User: What is the target, and where does the binder sit on it?

Model: The target is a DUF1878 domain-containing protein from Bacillales. The site is a mostly helical stretch near its N-terminus, where leucine, isoleucine and phenylalanine side chains lie among charged and polar ones.

User: Here is the target sequence: MEEQELLDRLDFIEFRQRLLFENNSYARLLFDHEITREQSDRIYDLLDDFRNSIDNGEDVHHGSFEQRIYEIAPHTSGDYHFAESVAKINHERGSYEEVFEHLYGDAPKFQNYINNHNNN

And here is the starting design, a 64-residue minibinder: SFKVEDLKNIQFDPAQIPFYIKELEGLAVVLREFLKDGIISKKTRKKMEDELEFSLAFIKKLRQ

Structure prediction before any mutation:
């Protein structure tokens, strides 16, 4: 095995150990979906991009967010529940709250969650 | 990277402990297989040994 391939495998293993060590819902989501460190970094960049679009008064739509997630992590393609969970779990922990609200705030399935979160 | 001492302040959901142990044992097996490869630099070997040590310490903590 080439040393660079070993280093890439080591980076993935180290990231998975980090996710287990962090011991939170978002880390578990990334772990369960075998997300790499690079893919995780790009998902944060995507959340920043959507935050910037919202701050600029641009309309954002969950479909385009979901497609961007599939481009970052192709093994998740078509799994809209993963993309929803990325936004929702960050909302739960107080990160990028406006992104989930603008993408999914009108979705009937999330109304109980949103009402409970906002009343606290 | 994480140090073994960082493990003393972490609380885990008891229902999740078997899952964490299983996954950490799997990672440790992979690290041990990499360490059998004689074609790695001293720096890379040291990094692998440190990660293995952390995984084993993590497992030990979870079993307490």
């Amino acid at each position: 095995m080439e040393e660079q391939e070993l280093l890439d495998r080591l980076d993935f293993i180290e990231f998975r150990q980090r996710l287990l060590f962090e011991n939170n819902s978002y880390a578990r989501l990334l772990f369960d979906h075998e997300i790499t460190r690079e893919q995780s970094d790009r998902i944060y960049d995507l959340l920043d991009d959507f935050r910037n679009s919202i701050d600029n008064g641009e309309d954002v739509h969950h479909g385009s967010f979901e497609q961007r997630i599939y481009e970052i992590a192709p093994h998740t393609s078509g799994d809209y529940h993963f993309a929803e969970s990325v936004a929702k779990i960050n909302h739960e922990r107080g990160s990028y709250e406006e992104v989930f609200e603008h993408l999914y705030g009108d979705a009937p399935k999330f109304q109980n969650y949103i009402n409970n979160h906002n009343n606290n | 990277s994480f140090k073994v001492e960082d493990l003393k302040n972490i609380q885990f959901d008891p229902a999740q402990i078997p899952f964490y142990i299983k996954e950490l044992e799997g990672l440790a097996v992979v690290l041990r297989e990499f360490l059998k490869d004689g074609i790695i630099s001293k720096k890379t070997r040291k990094k692998m040994e440190d990660e293995l040590e952390f995984s084993l310490a993590f497992i030990k903590k979870l079993r307490q």

How do they meet?

Model: The binder's first helix and its flanking loops gather around target Phe21. Its second and third helices cover target Leu6, Leu7, Leu10, Ile13 and Leu20, with hydrogen bonds to target residues including Glu3 and Gln17. All structures and outcomes here are a model's predictions, untested by experiment.

User: What does Met48 to Val do in the binder?

Model: Computed binding goes up sharply. Both side chains rest against target Leu10 from the third helix. Elsewhere, binder Phe34 gains a contact with target Leu10, and binder Ile40 with target Leu6, so the benefit may come from how the neighbors settle. This variant becomes the parent, the design on which further mutations are made.

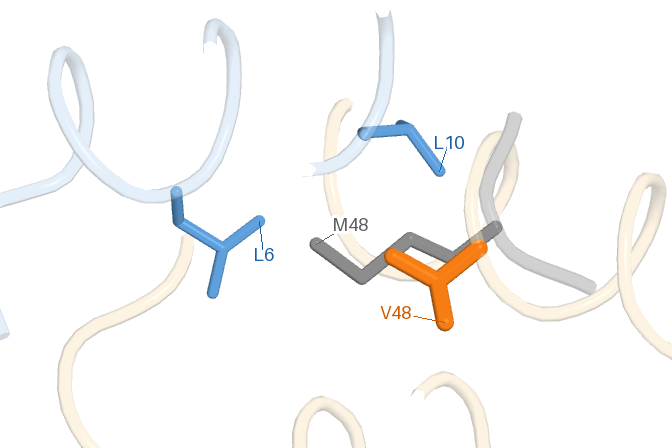
Met48 to Val beside target Leu6 and Leu10, with the old side chain gray, the new one orange and target residues blue. Each close-up shows one of several predicted models, with close polar atoms joined by dashes; the description keeps to bonds found in a majority of the models.

User: What about Phe54 to Glu?

Model: Predicted binding is much weaker, and the parent stays. Phe54, in the third helix, only grazes target Gln17 and Phe21, yet with glutamate the binder cannot be placed reliably. A charge may be poorly tolerated near the target's aromatic ring, or Phe54 may support the binder's own fold.

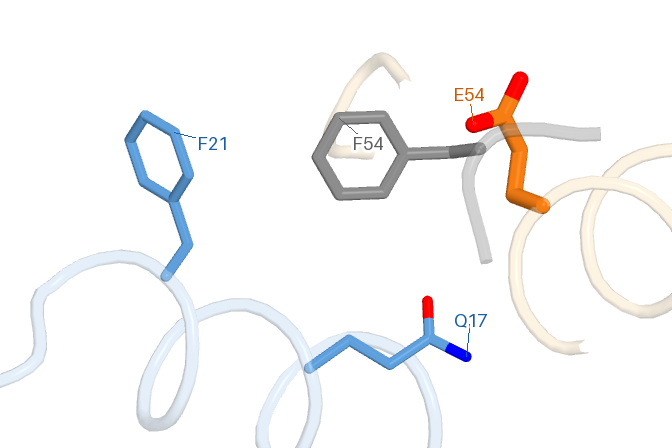
Phe54 to Glu, with target Gln17 and Phe21.

User: How does Glu51 to Gln fare?

Model: It is predicted to be neutral. Glu51, in the third helix, touches target Leu10 and lies near the like charge of target Glu14. Glutamine removes that repulsion and forms a backbone hydrogen bond with target Gln17, but loses the Leu10 contact. These changes may offset each other, and Glu51 stays.

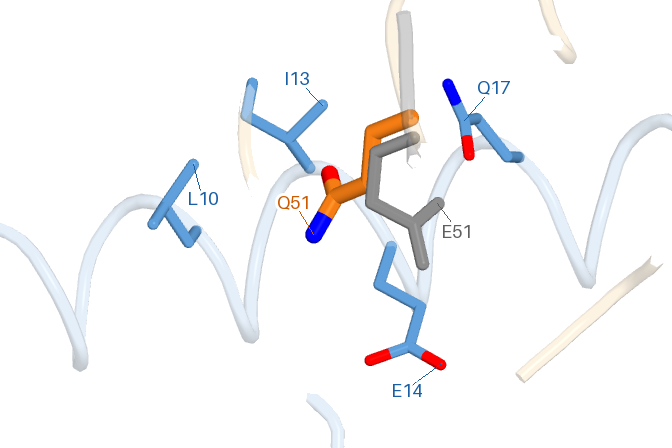
Glu51 to Gln, with target Leu10, Ile13, Glu14 and Gln17.

User: And Phe2 to Trp?

Model: Computed binding goes down, so the mutation is dropped. From the binder's opening loop, either ring lies against target Arg18 and Phe21. The partners are unchanged, but the larger indole may fit less comfortably beside them.

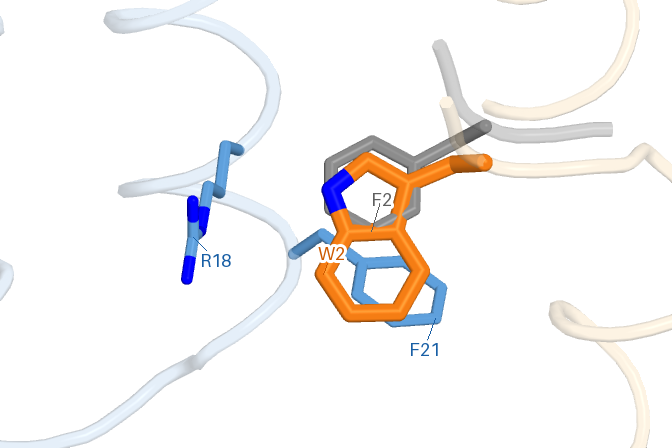
Phe2 to Trp, with target Arg18 and Phe21.

User: What happens with Phe34 to Gln?

Model: This variant is expected to be a far weaker binder. Phe34 reaches from the second helix to target Leu6, Arg9, Leu10 and Ile13, whereas glutamine keeps only Leu6. A broad nonpolar ring probably covers this patch in a way that a slender amide cannot. The parent keeps Phe34.

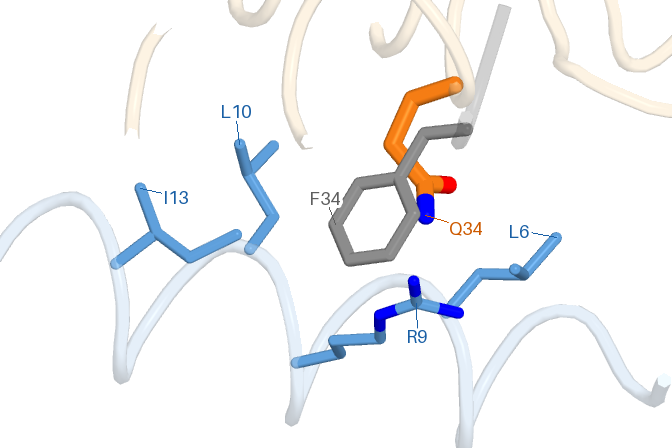
Phe34 to Gln, with target Leu6, Arg9, Leu10 and Ile13.

User: What about Ser55 to Leu?

Model: It is predicted to be strongly deleterious. Ser55, in the third helix, hydrogen bonds to target Gln17, while the leucine variant has no dependable bound arrangement. Leucine cannot make that side-chain bond, and its bulk may also crowd the interface. Serine stays.

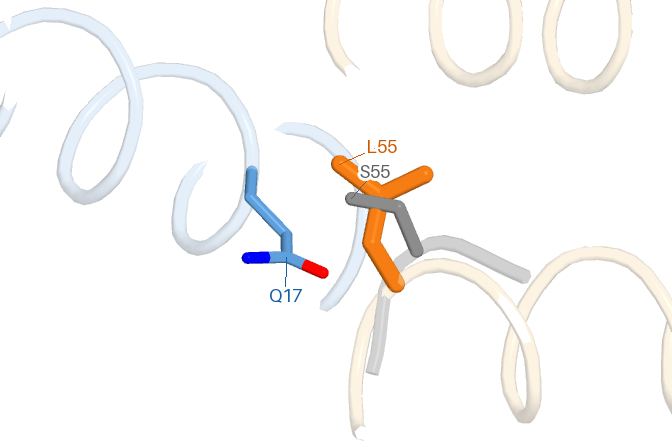
Ser55 to Leu, with target Gln17.

User: How does Tyr20 to Ile compare with the parent?

Model: Predicted binding is much stronger. Binder Tyr20, in the second helix, touches target Leu20 and hydrogen bonds to target Asn23 and Arg28. Isoleucine keeps only the leucine contact, while binder Phe12 now reaches target Phe21. A compact nonpolar side chain may allow closer packing that outweighs the lost bonds. Ile20 joins Val48 in the new parent.

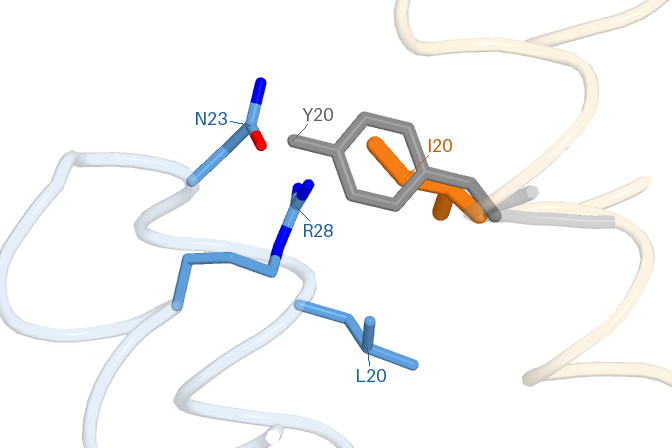
Tyr20 to Ile, with target Leu20, Asn23 and Arg28.

User: What does Leu31 to Ala do?

Model: Computed binding goes down steeply. Leu31 meets target Ile13 from the second helix, and with alanine the binder's placement becomes uncertain. A methyl group is probably too short to fill this part of the hydrophobic interface, and Leu31 is retained.

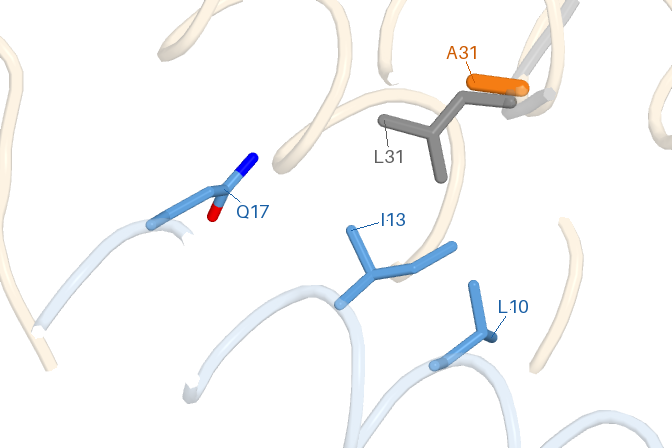
Leu31 to Ala, with the variant laid onto the parent's pose beside target Leu10, Ile13 and Gln17.

User: And Phe54 to Ser?

Model: Predicted binding is weaker. In this parent Phe54 leans on target Gln17, whereas serine finds no lasting partner. Contacts shift elsewhere too, with binder Phe2 leaving target Arg18, and binder Ile40 and Thr44 leaving target Leu6. Together with the glutamate variant, this suggests that the position needs nonpolar bulk. Phe54 stays.

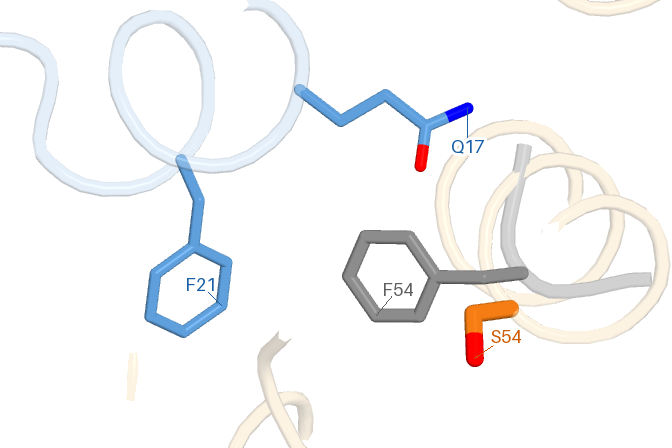
Phe54 to Ser, with target Gln17 and Phe21.

User: What happens with Leu27 to Ala?

Model: Computed binding holds about level. Leu27, in the second helix, touches target Ile13 and Arg16, while alanine touches target Gln17 instead. Binder Leu24 and Glu51 also gain contacts with Gln17, which may make up for the shorter side chain. The parent is unchanged.

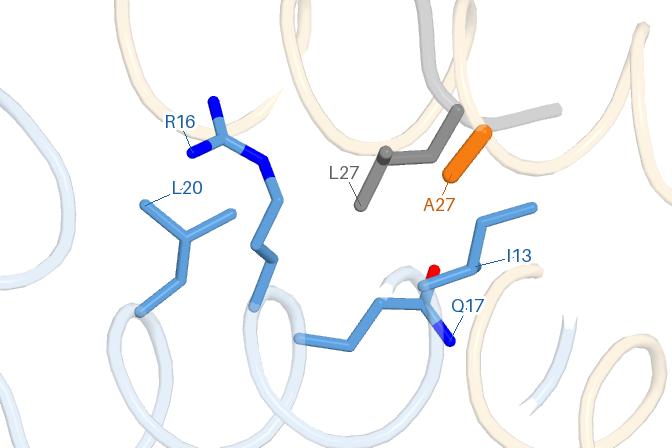
Leu27 to Ala, with target Ile13, Arg16, Gln17 and Leu20.

User: What about Val48 to Gln?

Model: The mutation is predicted to be neutral, and valine stays. Glutamine still lies against target Leu10, and binder Phe34 picks up target Met1. Since a longer, polar residue does about as well, neither small size nor hydrophobicity alone explains valine's advantage over methionine.

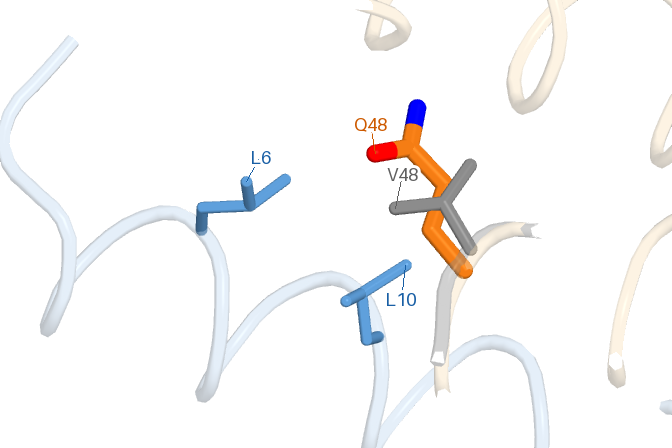
Val48 to Gln, with target Leu6 and Leu10.

User: How does Phe19 to Gly fare?

Model: Predicted binding is essentially unchanged. Phe19, in the second helix, rests on target Arg28 and Phe31, and glycine makes no persistent contact. That end of the interface therefore seems to depend little on the ring. The mutation is not carried forward.

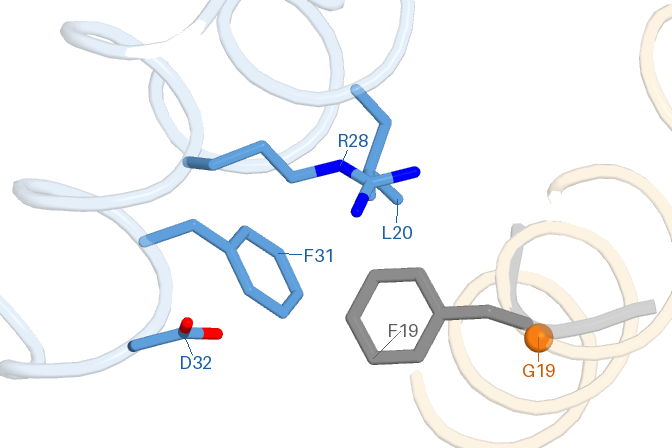
Phe19 to Gly, with target Leu20, Arg28, Phe31 and Asp32.

User: And Asp6 to Leu?

Model: This variant is expected to bind about as well as the parent. Either residue touches target Phe21 from the first helix. Leucine might suit that ring better, but binder Phe2 loses its contacts with target Arg18 and Phe21, possibly cancelling any gain. Asp6 stays.

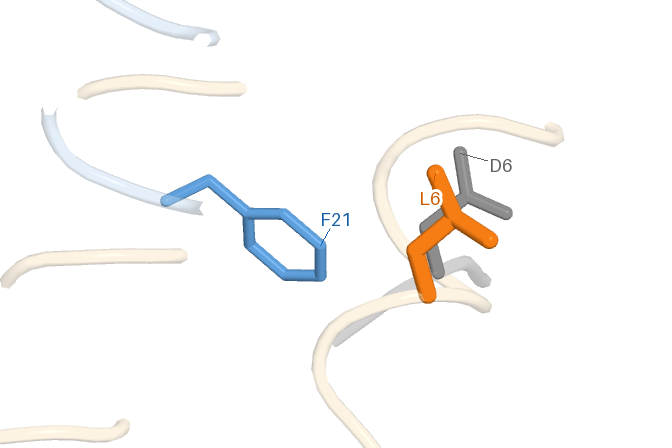
Asp6 to Leu, with target Phe21.

User: What does Phe58 to Tyr do?

Model: Predicted binding is far weaker. Phe58, in the third helix, nestles against target Leu20 and Phe21. Tyrosine keeps Phe21 but trades packing on Leu20 for a hydrogen bond to its backbone. Binder Ile20 also loses target Leu20, and binder Phe12 loses target Phe21. Accommodating the hydroxyl seems to loosen this nonpolar cluster, and Phe58 is retained.

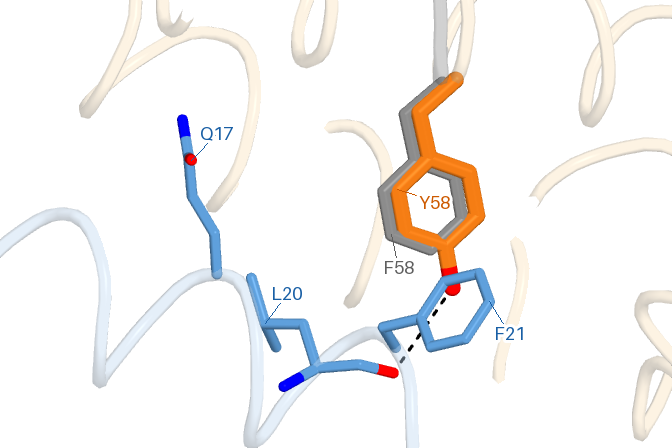
Phe58 to Tyr, with target Gln17, Leu20 and Phe21.

User: What about Lys47 to Phe?

Model: It is predicted to be deleterious, so lysine stays. Lys47, in the third helix, touches target Leu10 and forms a salt bridge with target Glu14. Phenylalanine touches both without pairing charges, and binder Ser41 and Thr44 lose their hydrogen bonds to target Glu3. Those losses may matter more, since some neutral variants also lack the salt bridge.

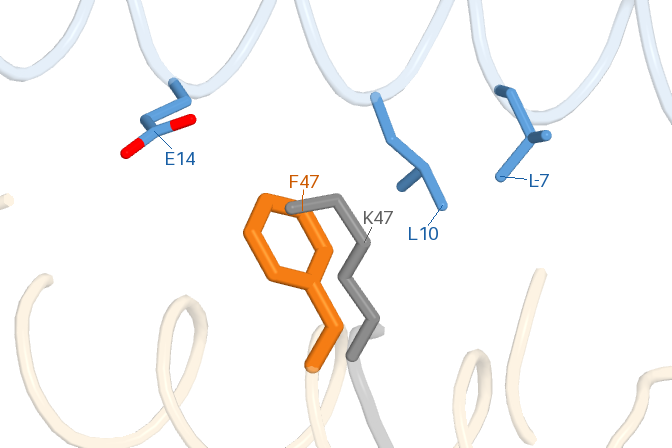
Lys47 to Phe, with target Leu7, Leu10 and Glu14.

User: How does Glu51 to Lys compare?

Model: Computed binding hardly moves. Lysine turns the repulsion with target Glu14 into a salt bridge and keeps the contacts with target Leu10 and Gln17. However, binder Lys47 loses its own bridge to Glu14, so one pairing may simply replace another. The parent keeps Glu51.

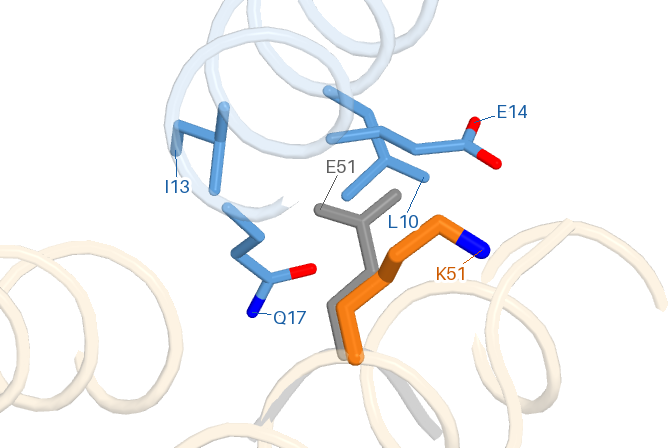
Glu51 to Lys, with target Leu10, Ile13, Glu14 and Gln17.

User: What happens with Phe2 to Leu?

Model: Computed binding goes up. Leucine keeps the contacts with target Arg18 and Phe21. Elsewhere, binder Leu27 and Glu51 gain contacts with target Gln17, while some packing on target Leu6 and the salt bridge from binder Lys47 disappear. With tryptophan worse and leucine better than phenylalanine, less bulk seems to suit this spot. Leu2 enters the parent.

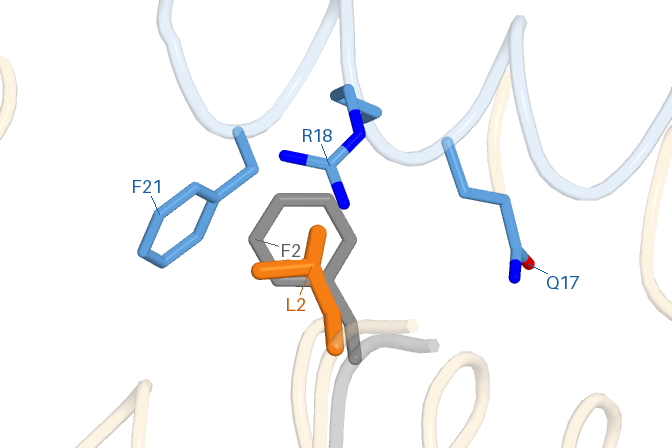
Phe2 to Leu, with target Gln17, Arg18 and Phe21.

User: And Glu51 to Asn?

Model: It is predicted to be neutral and is not kept. Asparagine still touches target Leu10 and Glu14, replaces the repulsion with a hydrogen bond to Glu14, and has a backbone hydrogen bond with target Gln17. Acidic, basic and amide side chains all fare alike, so charge appears to matter little here.

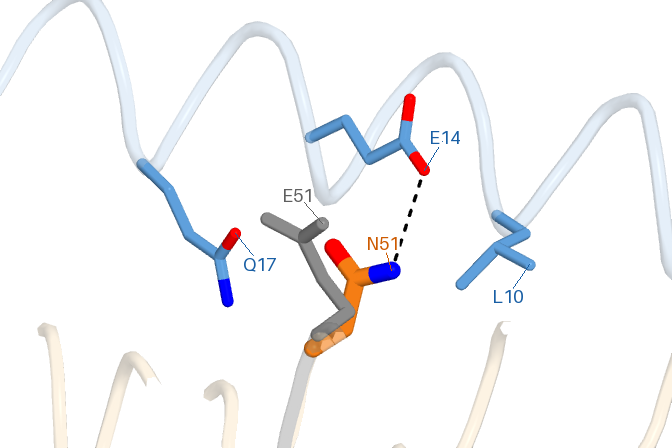
Glu51 to Asn, with target Leu10, Glu14 and Gln17.

User: Which design ranks highest overall?

Model: The variant combining Met48 to Val, Tyr20 to Ile and Phe2 to Leu ranks highest. It is expected to be a much stronger binder than the starting design, and its interface is modelled with confidence.

Its sequence is: SLKVEDLKNIQFDPAQIPFIIKELEGLAVVLREFLKDGIISKKTRKKVEDELEFSLAFIKKLRQ

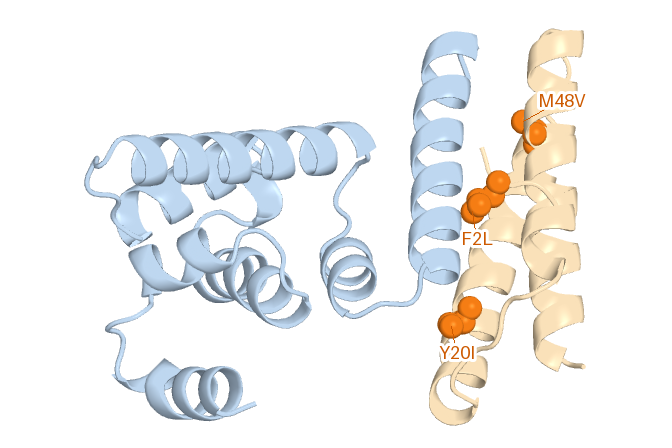
The whole final complex, with the target pale blue, the binder pale orange and the side chains that differ from the start as orange spheres.

User: What does this target want from a binder?

Model: The predictions favor well-fitted nonpolar side chains on two patches. Around target Leu6, Leu10 and Ile13, they favor the binder's aromatic Phe34 and aliphatic Leu31, with valine or glutamine over methionine at position 48. Around target Leu20 and Phe21, they favor binder Phe58 and the compact Ile20 and Leu2. Between the patches, target Gln17 is best met by binder Phe54 and the small, hydrogen-bonding Ser55.

Binder positions 6, 19, 27 and 51 tolerate the replacements tried. The predictions disfavor polar replacements for binder Phe34 or Phe54, trimming Leu31 to alanine, extra bulk at positions 2 and 55, phenylalanine at 47, and a hydroxyl on Phe58. Overall, they favor preserving close nonpolar packing over adding hydrogen bonds or salt bridges.